# Minibinder variants against an ECF-type sigma factor

Target, an ECF-type sigma factor from Pseudomonadota: MSFESDLLAILPRLRRFAASLSRDRADADDLCQAALEKALRARDQWQPGTRLDSWMYRIMRNLWIDEGRSRQRAARTFAPEEAGEHVGHAGDRDVEAHVMLSDVDRAMHGLPDEQREAIALVLVEGLSYKEAAEVLDIPMGTLTSRLVRGRGALIELLGEAA

Starting binder: MSEDRRRRAEELFRRAALLAVQTPPESEFGRILTRAIRHVAQLLPDFARRQLDNLREQREGEGGHADRIQEIIDLVEAAIAAA

Folding the sequences together gives this model.
Amino acid sequence: MSFESDLLAILPRLRRFAASLSRDRADADDLCQAALEKALRARDQWQPGTRLDSWMYRIMRNLWIDEGRSRQRAARTFAPEEAGEHVGHAGDRDVEAHVMLSDVDRAMHGLPDEQREAIALVLVEGLSYKEAAEVLDIPMGTLTSRLVRGRGALIELLGEAA
Amino acid sequence: MSEDRRRRAEELFRRAALLAVQTPPESEFGRILTRAIRHVAQLLPDFARRQLDNLREQREGEGGHADRIQEIIDLVEAAIAAA
């Protein structure tokens, strides 16, 4: 398998992670593109036999931090046009859960950056706590603290939407 | 089941399981989260079995929430058995 084929295979996951970090789709697309470009230029730095998705999440997170330092914070919330991209659900029985939990993505953008990235790795990418701590290069205790605080903030924000 | 439906169900489970750790289970929101967890574990038992491994790791890492995480583990196990 080529390096390029492996990148393409994980591209949907990379796009989802970028969307969780960024406030709008255009910024997420730019972040994902920048991460791919850096990975292709630095492919010799990836160690074969290690997880490519973890390496890419680290690249993307680092680019996002650097972009955040150099970019002015425009207010904003562009109301995501795709915020309502959720479609109808199968059963009446689970409609309440889908409705209440559909706001999680929006609520995540109200979190501090460190909490949002920890939540995104666990929620969006489905990483274990150990895997997420490795991607972020932090101790397990730090990851746990960020998840506890982020989880509490999400519950509060979702409760206000009631 | 379509790939999109499976992905959305897995996302629902991850969101509900994350939030359930710090949501009172008797609350209205807590009951909604419990129903979502049970529903997906019955719908996708192989996925739910893999989530048990993550929940057990989480239990070891979040000592202050270990009892609540164990309750969620028990819920998922019961839902798989009923599937």
């Amino acid at each position: 398998m080529s390096f390029e084929s492996d990148l393409l295979a994980i591209l949907p996951r990379l796009r989802r992670f970028a969307a969780s970090l960024s406030r709008d789709r255009a910024d997420a697309d730019d972040l994902c593109q920048a991460a791919l470009e850096k990975a292709l230029r630095a492919r010799d730095q990836w160690q074969p036999g290690t997880r490519l998705d973890s390496w890419m999440y680290r690249i993307m997170r680092n680019l996002w931090i650097d972009e955040g330092r150099s970019r002015q914070r425009a207010a904003r919330t562009f109301a995501p046009e795709e915020a309502g991209e959720h479609v109808g659900h199968a059963g009446d029985r689970d409609v309440e859960a889908h409705v209440m939990l559909s706001d999680v993505d929006r609520a995540m953008h109200g979190l501090p950056d460190e909490q949002r990235e920890a939540i995104a790795l666990v929620l969006v990418e489905g990483l274990s706590y150990k895997e997420a701590a490795e991607v972020l290069d932090i101790p397990m205790g730090t990851l746990t603290s960020r998840l506890v605080r982020g989880r509490g903030a999400l519950i509060e924000l979702l409760g206000e939407a009631a | 089941m379509s790939e999109d439906r499976r992905r959305r169900a897995e996302e629902l489970f991850r969101r509900a399981a994350l939030l359930a750790v710090q949501t009172p289970p008797e609350s209205e929101f807590g009951r909604i989260l419990t129903r979502a967890i049970r529903h997906v574990a019955q719908l996708l038992p192989d996925f739910a079995r893999r989530q048990l491994d993550n929940l057990r790791e989480q239990r070891e890492g979040e000592g202050g929430h270990a009892d609540r995480i164990q309750e969620i583990i028990d819920l998922v196990e019961a839902a798989i058995a009923a599937a």

Every structure and binding effect described here was predicted by computation, not measured.

Step 1. Alanine was put in place of Gly61, a residue in the binder's third helix that only grazed target Thr144. With this change, the modelled complex seemed more tightly bound, and the variant became the incumbent. Ala61 rested against target Tyr129. The added methyl group probably supplied nonpolar contact, and alanine may also have steadied the helix.

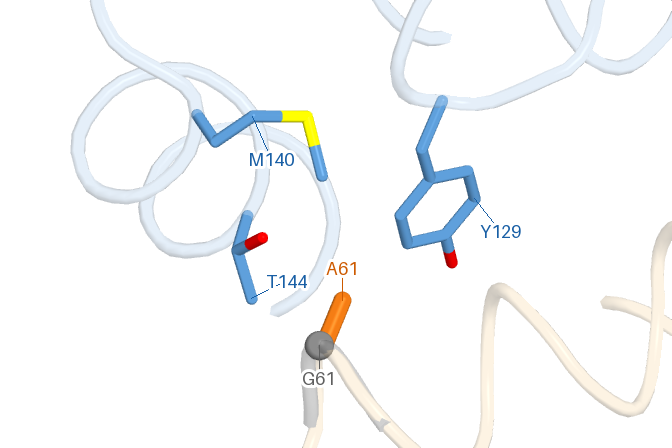
Alanine (orange) in place of binder Gly61 (gray), with target Tyr129, Met140 and Thr144 in blue. Each close-up shows one of several predicted models, with close polar atoms joined by dashes; only those that persist from model to model count as bonds in the text.

Step 2. The binder took phenylalanine in place of Gln22 in its first helix and leucine in place of Phe29 in its second. Gln22 had hydrogen-bonded to target Arg151 and the Val148 backbone, while Phe29 had touched target Met100. According to the structural model, the pair greatly decreased binding, and the incumbent stayed. The variant could not be placed reliably on the target. Losing the glutamine's hydrogen bonds or adding a bulky ring may have hurt, but neither change was isolated.

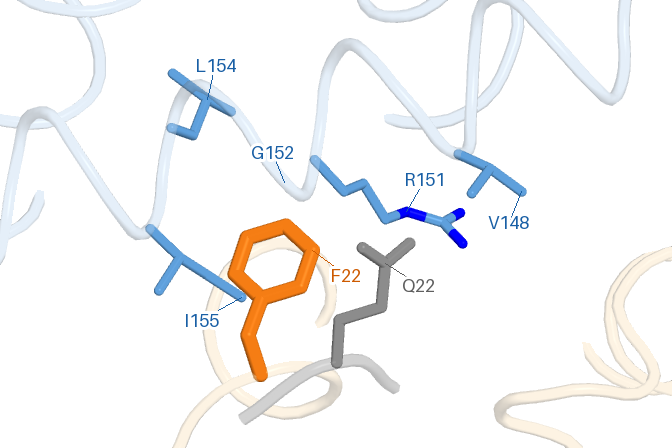
Phenylalanine in place of binder Gln22, with target Val148, Arg151, Gly152 and Ile155.

Step 3. Isoleucine went in place of Glu62, a binder loop residue that formed a salt bridge with target Arg151, hydrogen-bonded to Tyr129 and touched Thr144. The variant was predicted to bind far less strongly than the incumbent and was dropped. No dependable bound arrangement emerged. Isoleucine can make neither polar interaction, which plausibly accounted for the loss.

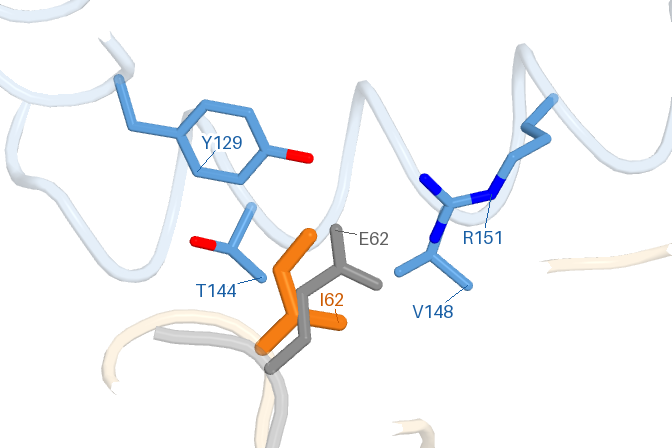
Isoleucine in place of binder Glu62, laid onto the incumbent's pose, with target Tyr129, Thr144 and Arg151.

Step 4. Phenylalanine was put in place of Leu18, which reached from the binder's first helix to target Ile119, Leu123 and Arg151. Computed binding strength seemed far higher than for the incumbent, and the change was kept. Phe18 retained those contacts and added target Leu147. The larger ring probably filled this mostly hydrophobic pocket more completely.

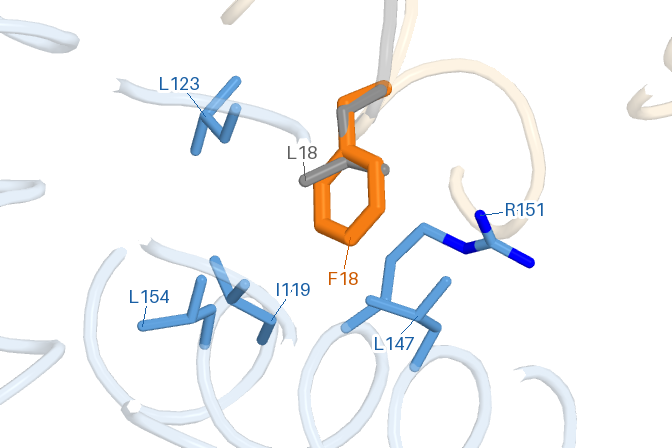
Phenylalanine in place of binder Leu18, with target Ile119, Leu123, Leu147 and Arg151.

Step 5. The binder's second helix received phenylalanine in place of Ile32, which lay against target Ala97. With this change, the modelled complex seemed about as tightly bound, and the incumbent stayed. Phe32 touched target Met100 instead, and binder Arg15 lost its hydrogen bond to the target's Leu101 backbone. The ring apparently traded one nonpolar contact for another.

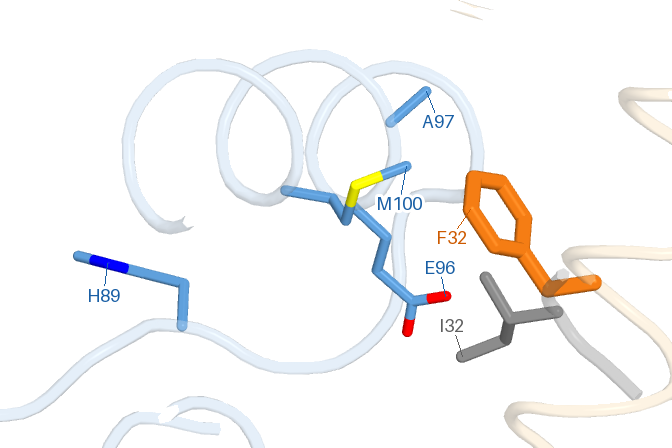
Phenylalanine in place of binder Ile32, with target Glu96, Ala97 and Met100.

Step 6. The binder's first helix took glutamine in place of Leu12 and aspartate in place of Phe18. Leu12 had contacted target Ala97, His98 and Leu101, and Phe18 had sat among target Ile119, Leu123, Leu147 and Arg151. In the structural model, the changes sharply decreased binding, and both were dropped. Gln12 only skimmed its neighbours. Asp18 gained a salt bridge and a backbone hydrogen bond with target Arg151 but lost Ile119 and Leu147. The new polar interactions seemingly could not repay the hydrophobic contact lost across both sites.

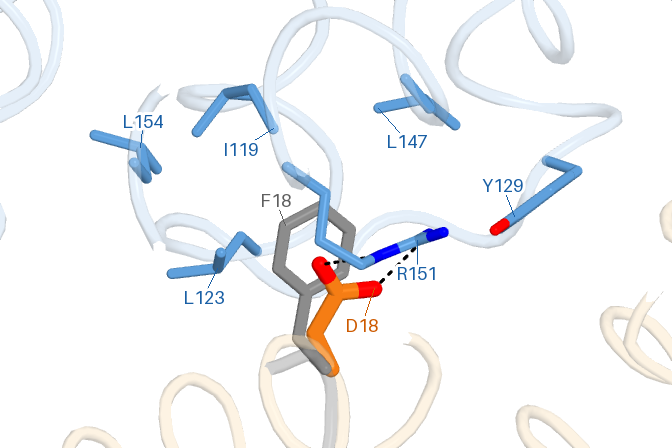
Aspartate in place of binder Phe18, with target Ile119, Leu123, Leu147 and Arg151.

Step 7. Tyrosine went in place of Leu19, where the binder's first helix met target Leu154, Ile155 and Leu158. The variant was predicted to bind less strongly than the incumbent and was set aside. Tyr19 gained target Leu101, Val104 and Leu123 but left Leu158, while binder Arg15 and Gln22 lost hydrogen bonds to the target backbone. The bulkier side chain may have disturbed the fit around it.

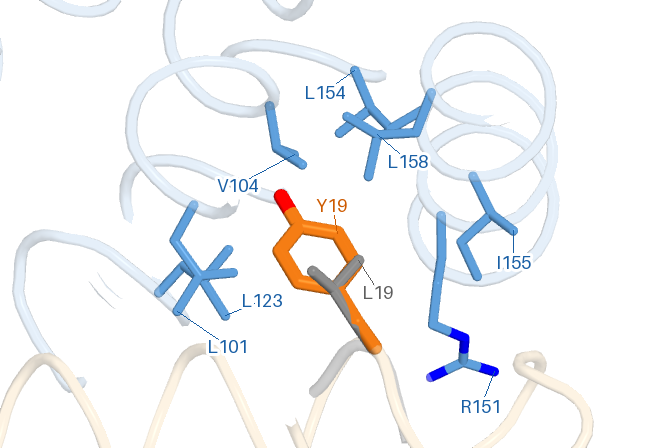
Tyrosine in place of binder Leu19, with target Leu101, Val104, Leu123, Leu154, Ile155 and Leu158.

Step 8. Alanine was put in place of Val21, a first-helix binder residue resting on target Arg151. Predicted binding strength seemed level with that of the incumbent, which was retained. Ala21 still reached the arginine, suggesting that valine's extra bulk contributed little.

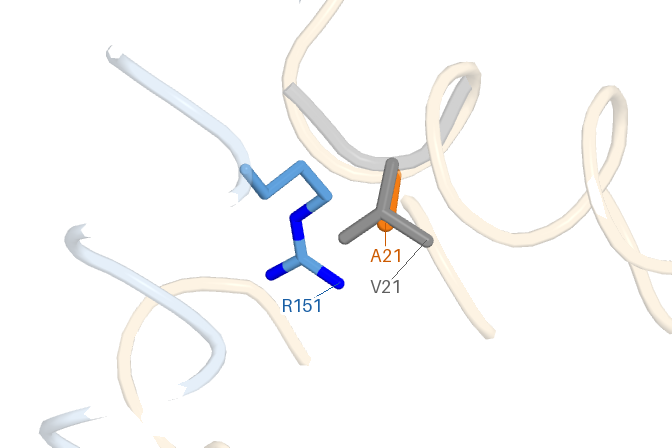
Alanine in place of binder Val21, with target Arg151.

Step 9. The binder loop received aspartate in place of Glu62, the partner of target Tyr129, Thr144 and Arg151. With this change, the modelled complex seemed about as tightly bound, and the incumbent stayed. Asp62 lost its contacts with target Tyr129 but kept Thr144 and the Arg151 salt bridge. Set beside the isoleucine result, this suggested that the charge mattered more than the tyrosine hydrogen bond.

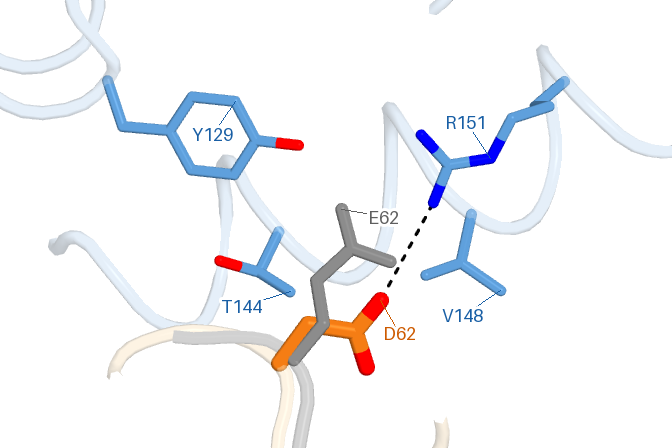
Aspartate in place of binder Glu62, with target Tyr129, Thr144 and Arg151.

Step 10. Tryptophan went in place of binder Leu12, which touched target Ala97, His98 and Leu101. According to the structural model, this left binding essentially unaffected, and it was not kept. Trp12 held on to target His98 and Leu101 but lost Ala97, and binder Arg15 lost its hydrogen bond to the target backbone. The site appeared to have room for a large ring without rewarding it.

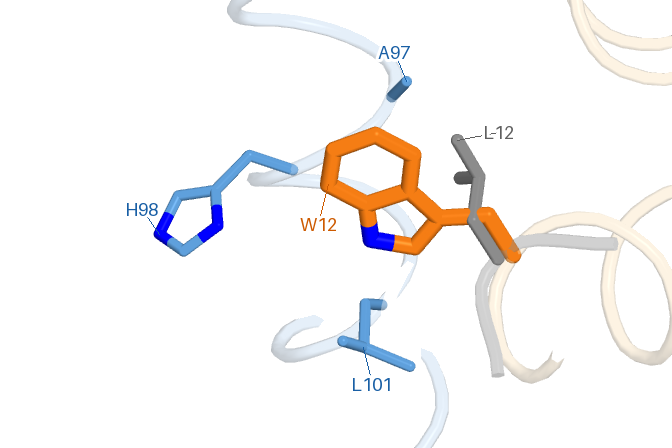
Tryptophan in place of binder Leu12, with target Ala97, His98 and Leu101.

Step 11. The binder took tyrosine in place of Phe18 and serine in place of Glu62. Phe18 had filled the pocket by target Ile119, Leu123 and Leu147, and Glu62 had paired with target Arg151 and Tyr129. The variant was predicted to bind far less strongly than the incumbent and was dropped. Its position on the target was too uncertain to read contacts from. A buried hydroxyl, the missing negative charge or both could have been responsible.

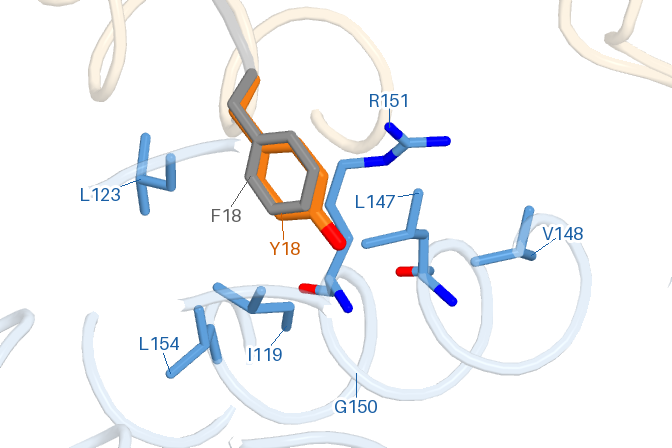
Tyrosine in place of binder Phe18, laid onto the incumbent's pose, with target Ile119, Leu123, Leu147 and Arg151.

Step 12. The binder's first helix received glutamate in place of Arg8 and valine in place of Arg15. Arg8 had just brushed target His98. Arg15 had lain against target Leu101, Val104 and Leu123, with a salt bridge to Asp105 and a hydrogen bond to the Leu101 backbone. Computed binding strength seemed higher than for the incumbent, and both changes were carried forward. Glu8 hydrogen-bonded to target His98, while Val15 kept the nonpolar contacts and gave up the polar ones. Elsewhere, binder Arg14 gained a hydrogen bond to the target's Val124 backbone, and binder Gln22 lost its bond to target Val148. A compact side chain may have let the helix settle better on this hydrophobic patch, though neither change could be credited alone.

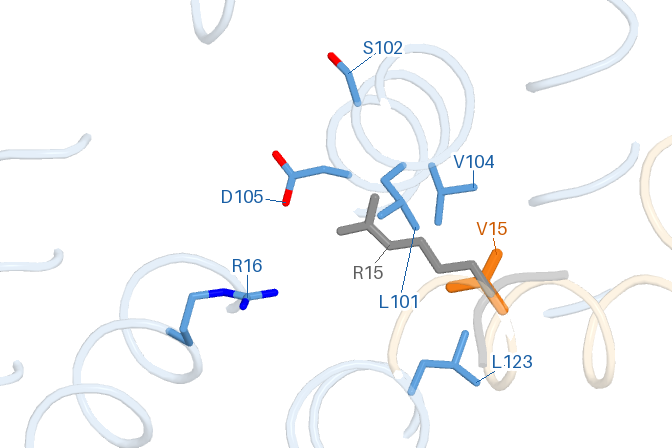
Valine in place of binder Arg15, with target Leu101, Val104, Asp105 and Leu123.

Step 13. Glutamine went in place of Glu11 in the binder's first helix, and tryptophan in place of Glu62 in its loop. Glu11 had formed a salt bridge with target Arg16 and touched Leu101, and Glu62 had engaged target Tyr129, Val148 and Arg151. With these changes, the modelled complex seemed more loosely bound, and the incumbent stayed. Gln11 touched target Leu101 and Val124, and Trp62 lay against target Thr144 and Val148. Both salt bridges were gone, as were hydrogen bonds from binder Glu57 to the target backbone. Together these losses probably outweighed the new contacts.

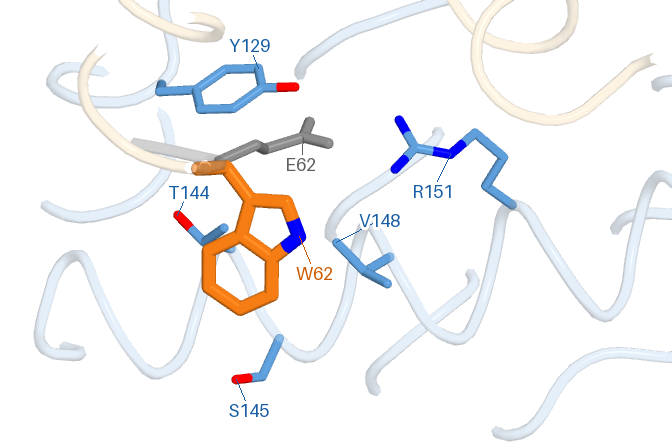
Tryptophan in place of binder Glu62, with target Tyr129, Thr144, Val148 and Arg151.

Step 14. The binder took glycine in place of Gln22, which hydrogen-bonded to target Arg151, and leucine in place of Phe29, which by now touched target Leu158. The structural model showed binding roughly unaffected, and neither change was kept. Both new residues made only glancing contact with the target. This hinted that the ring at position 22 had been the problem in step 2, although the incumbent had changed in between.

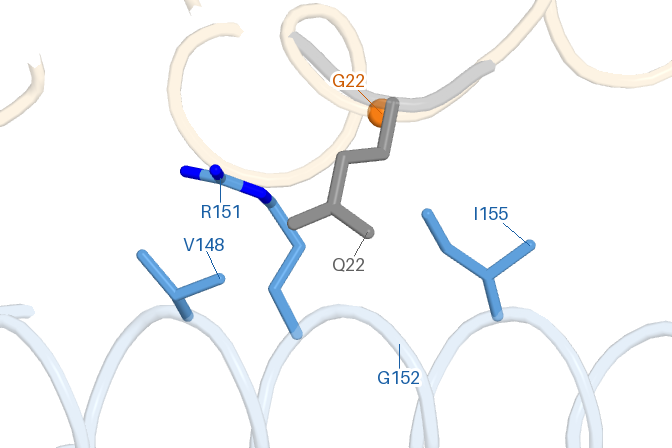
Glycine in place of binder Gln22, with target Val148, Arg151 and Ile155.

Step 15. Tryptophan was put in place of binder Phe18, which sat among target Ile119, Leu123, Leu147 and Arg151. The variant was predicted to bind about as strongly as the incumbent, which was retained. Trp18 kept those contacts and hydrogen-bonded to target Tyr129, while binder Arg14 lost its packing against target Leu123 and binder Leu19 shifted from target Leu154 to Ile155. These adjustments may have offset the new bond.

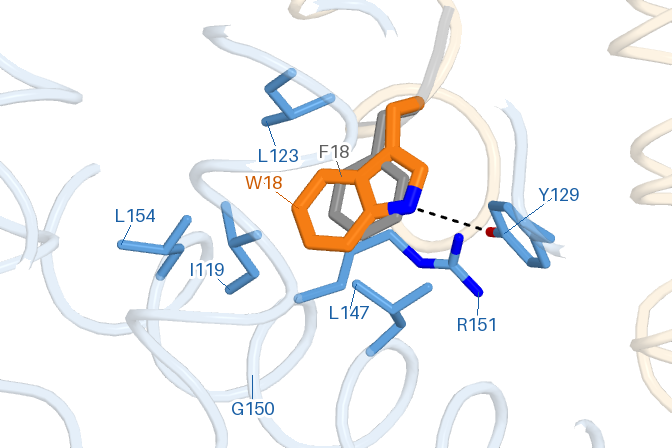
Tryptophan in place of binder Phe18, with target Ile119, Leu123, Tyr129, Leu147 and Arg151.

Step 16. Valine went in place of binder Ala61, which rested against target Tyr129. Predicted binding strength seemed level with that of the incumbent, so alanine stayed. Val61 also reached target Met140, and the contacts did not explain why this brought no gain.

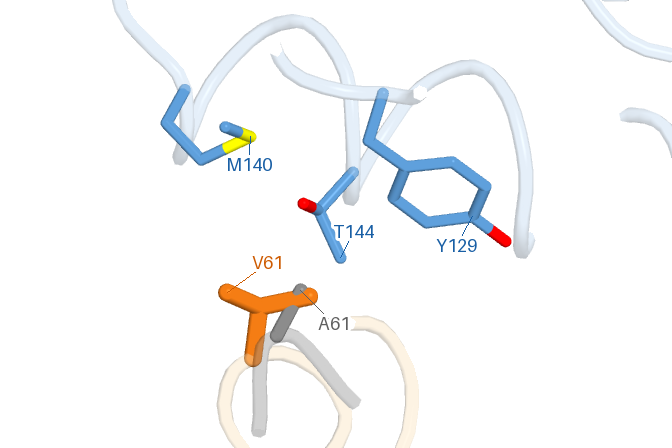
Valine in place of binder Ala61, with target Tyr129, Met140 and Thr144.

The best design overall was the incumbent from step 12, predicted to bind far more strongly than the starting binder through a confidently modelled interface. It carried glutamate in place of Arg8, valine in place of Arg15, phenylalanine in place of Leu18 and alanine in place of Gly61.

Final binder: MSEDRRREAEELFRVAAFLAVQTPPESEFGRILTRAIRHVAQLLPDFARRQLDNLREQREAEGGHADRIQEIIDLVEAAIAAA

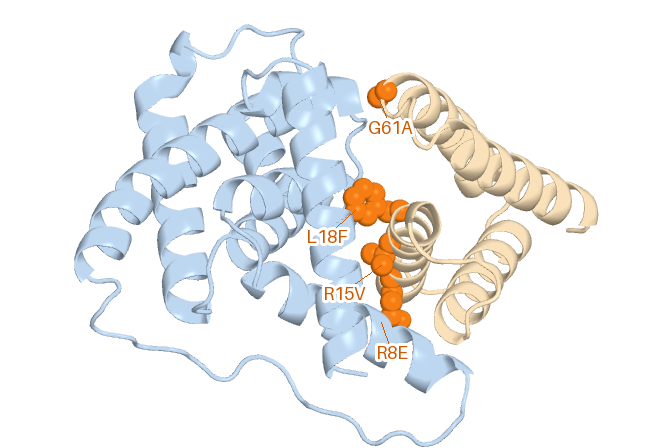
The whole final complex, with the target pale blue, the binder pale orange and the side chains that differ from the start as orange spheres.

The predictions favored a hydrophobic face on the binder's first helix, anchored by phenylalanine at position 18 among target Ile119, Leu123, Leu147 and Arg151. Tryptophan served about as well there. They preferred leucine to tyrosine at binder position 19 and, as a pair, favored Glu8 beside target His98 with Val15 against target Leu101, Val104 and Leu123. Further along the binder, they favored alanine or valine at 61 against target Tyr129, and glutamate or aspartate at 62 to pair with target Arg151. Binder positions 12, 21 and 32 tolerated the nonpolar replacements tried, and 22 and 29 tolerated smaller residues. The predictions argued against removing the negative charge at 62 and, less firmly because the changes came in pairs, against aspartate or tyrosine at 18 and a bulky ring at 22.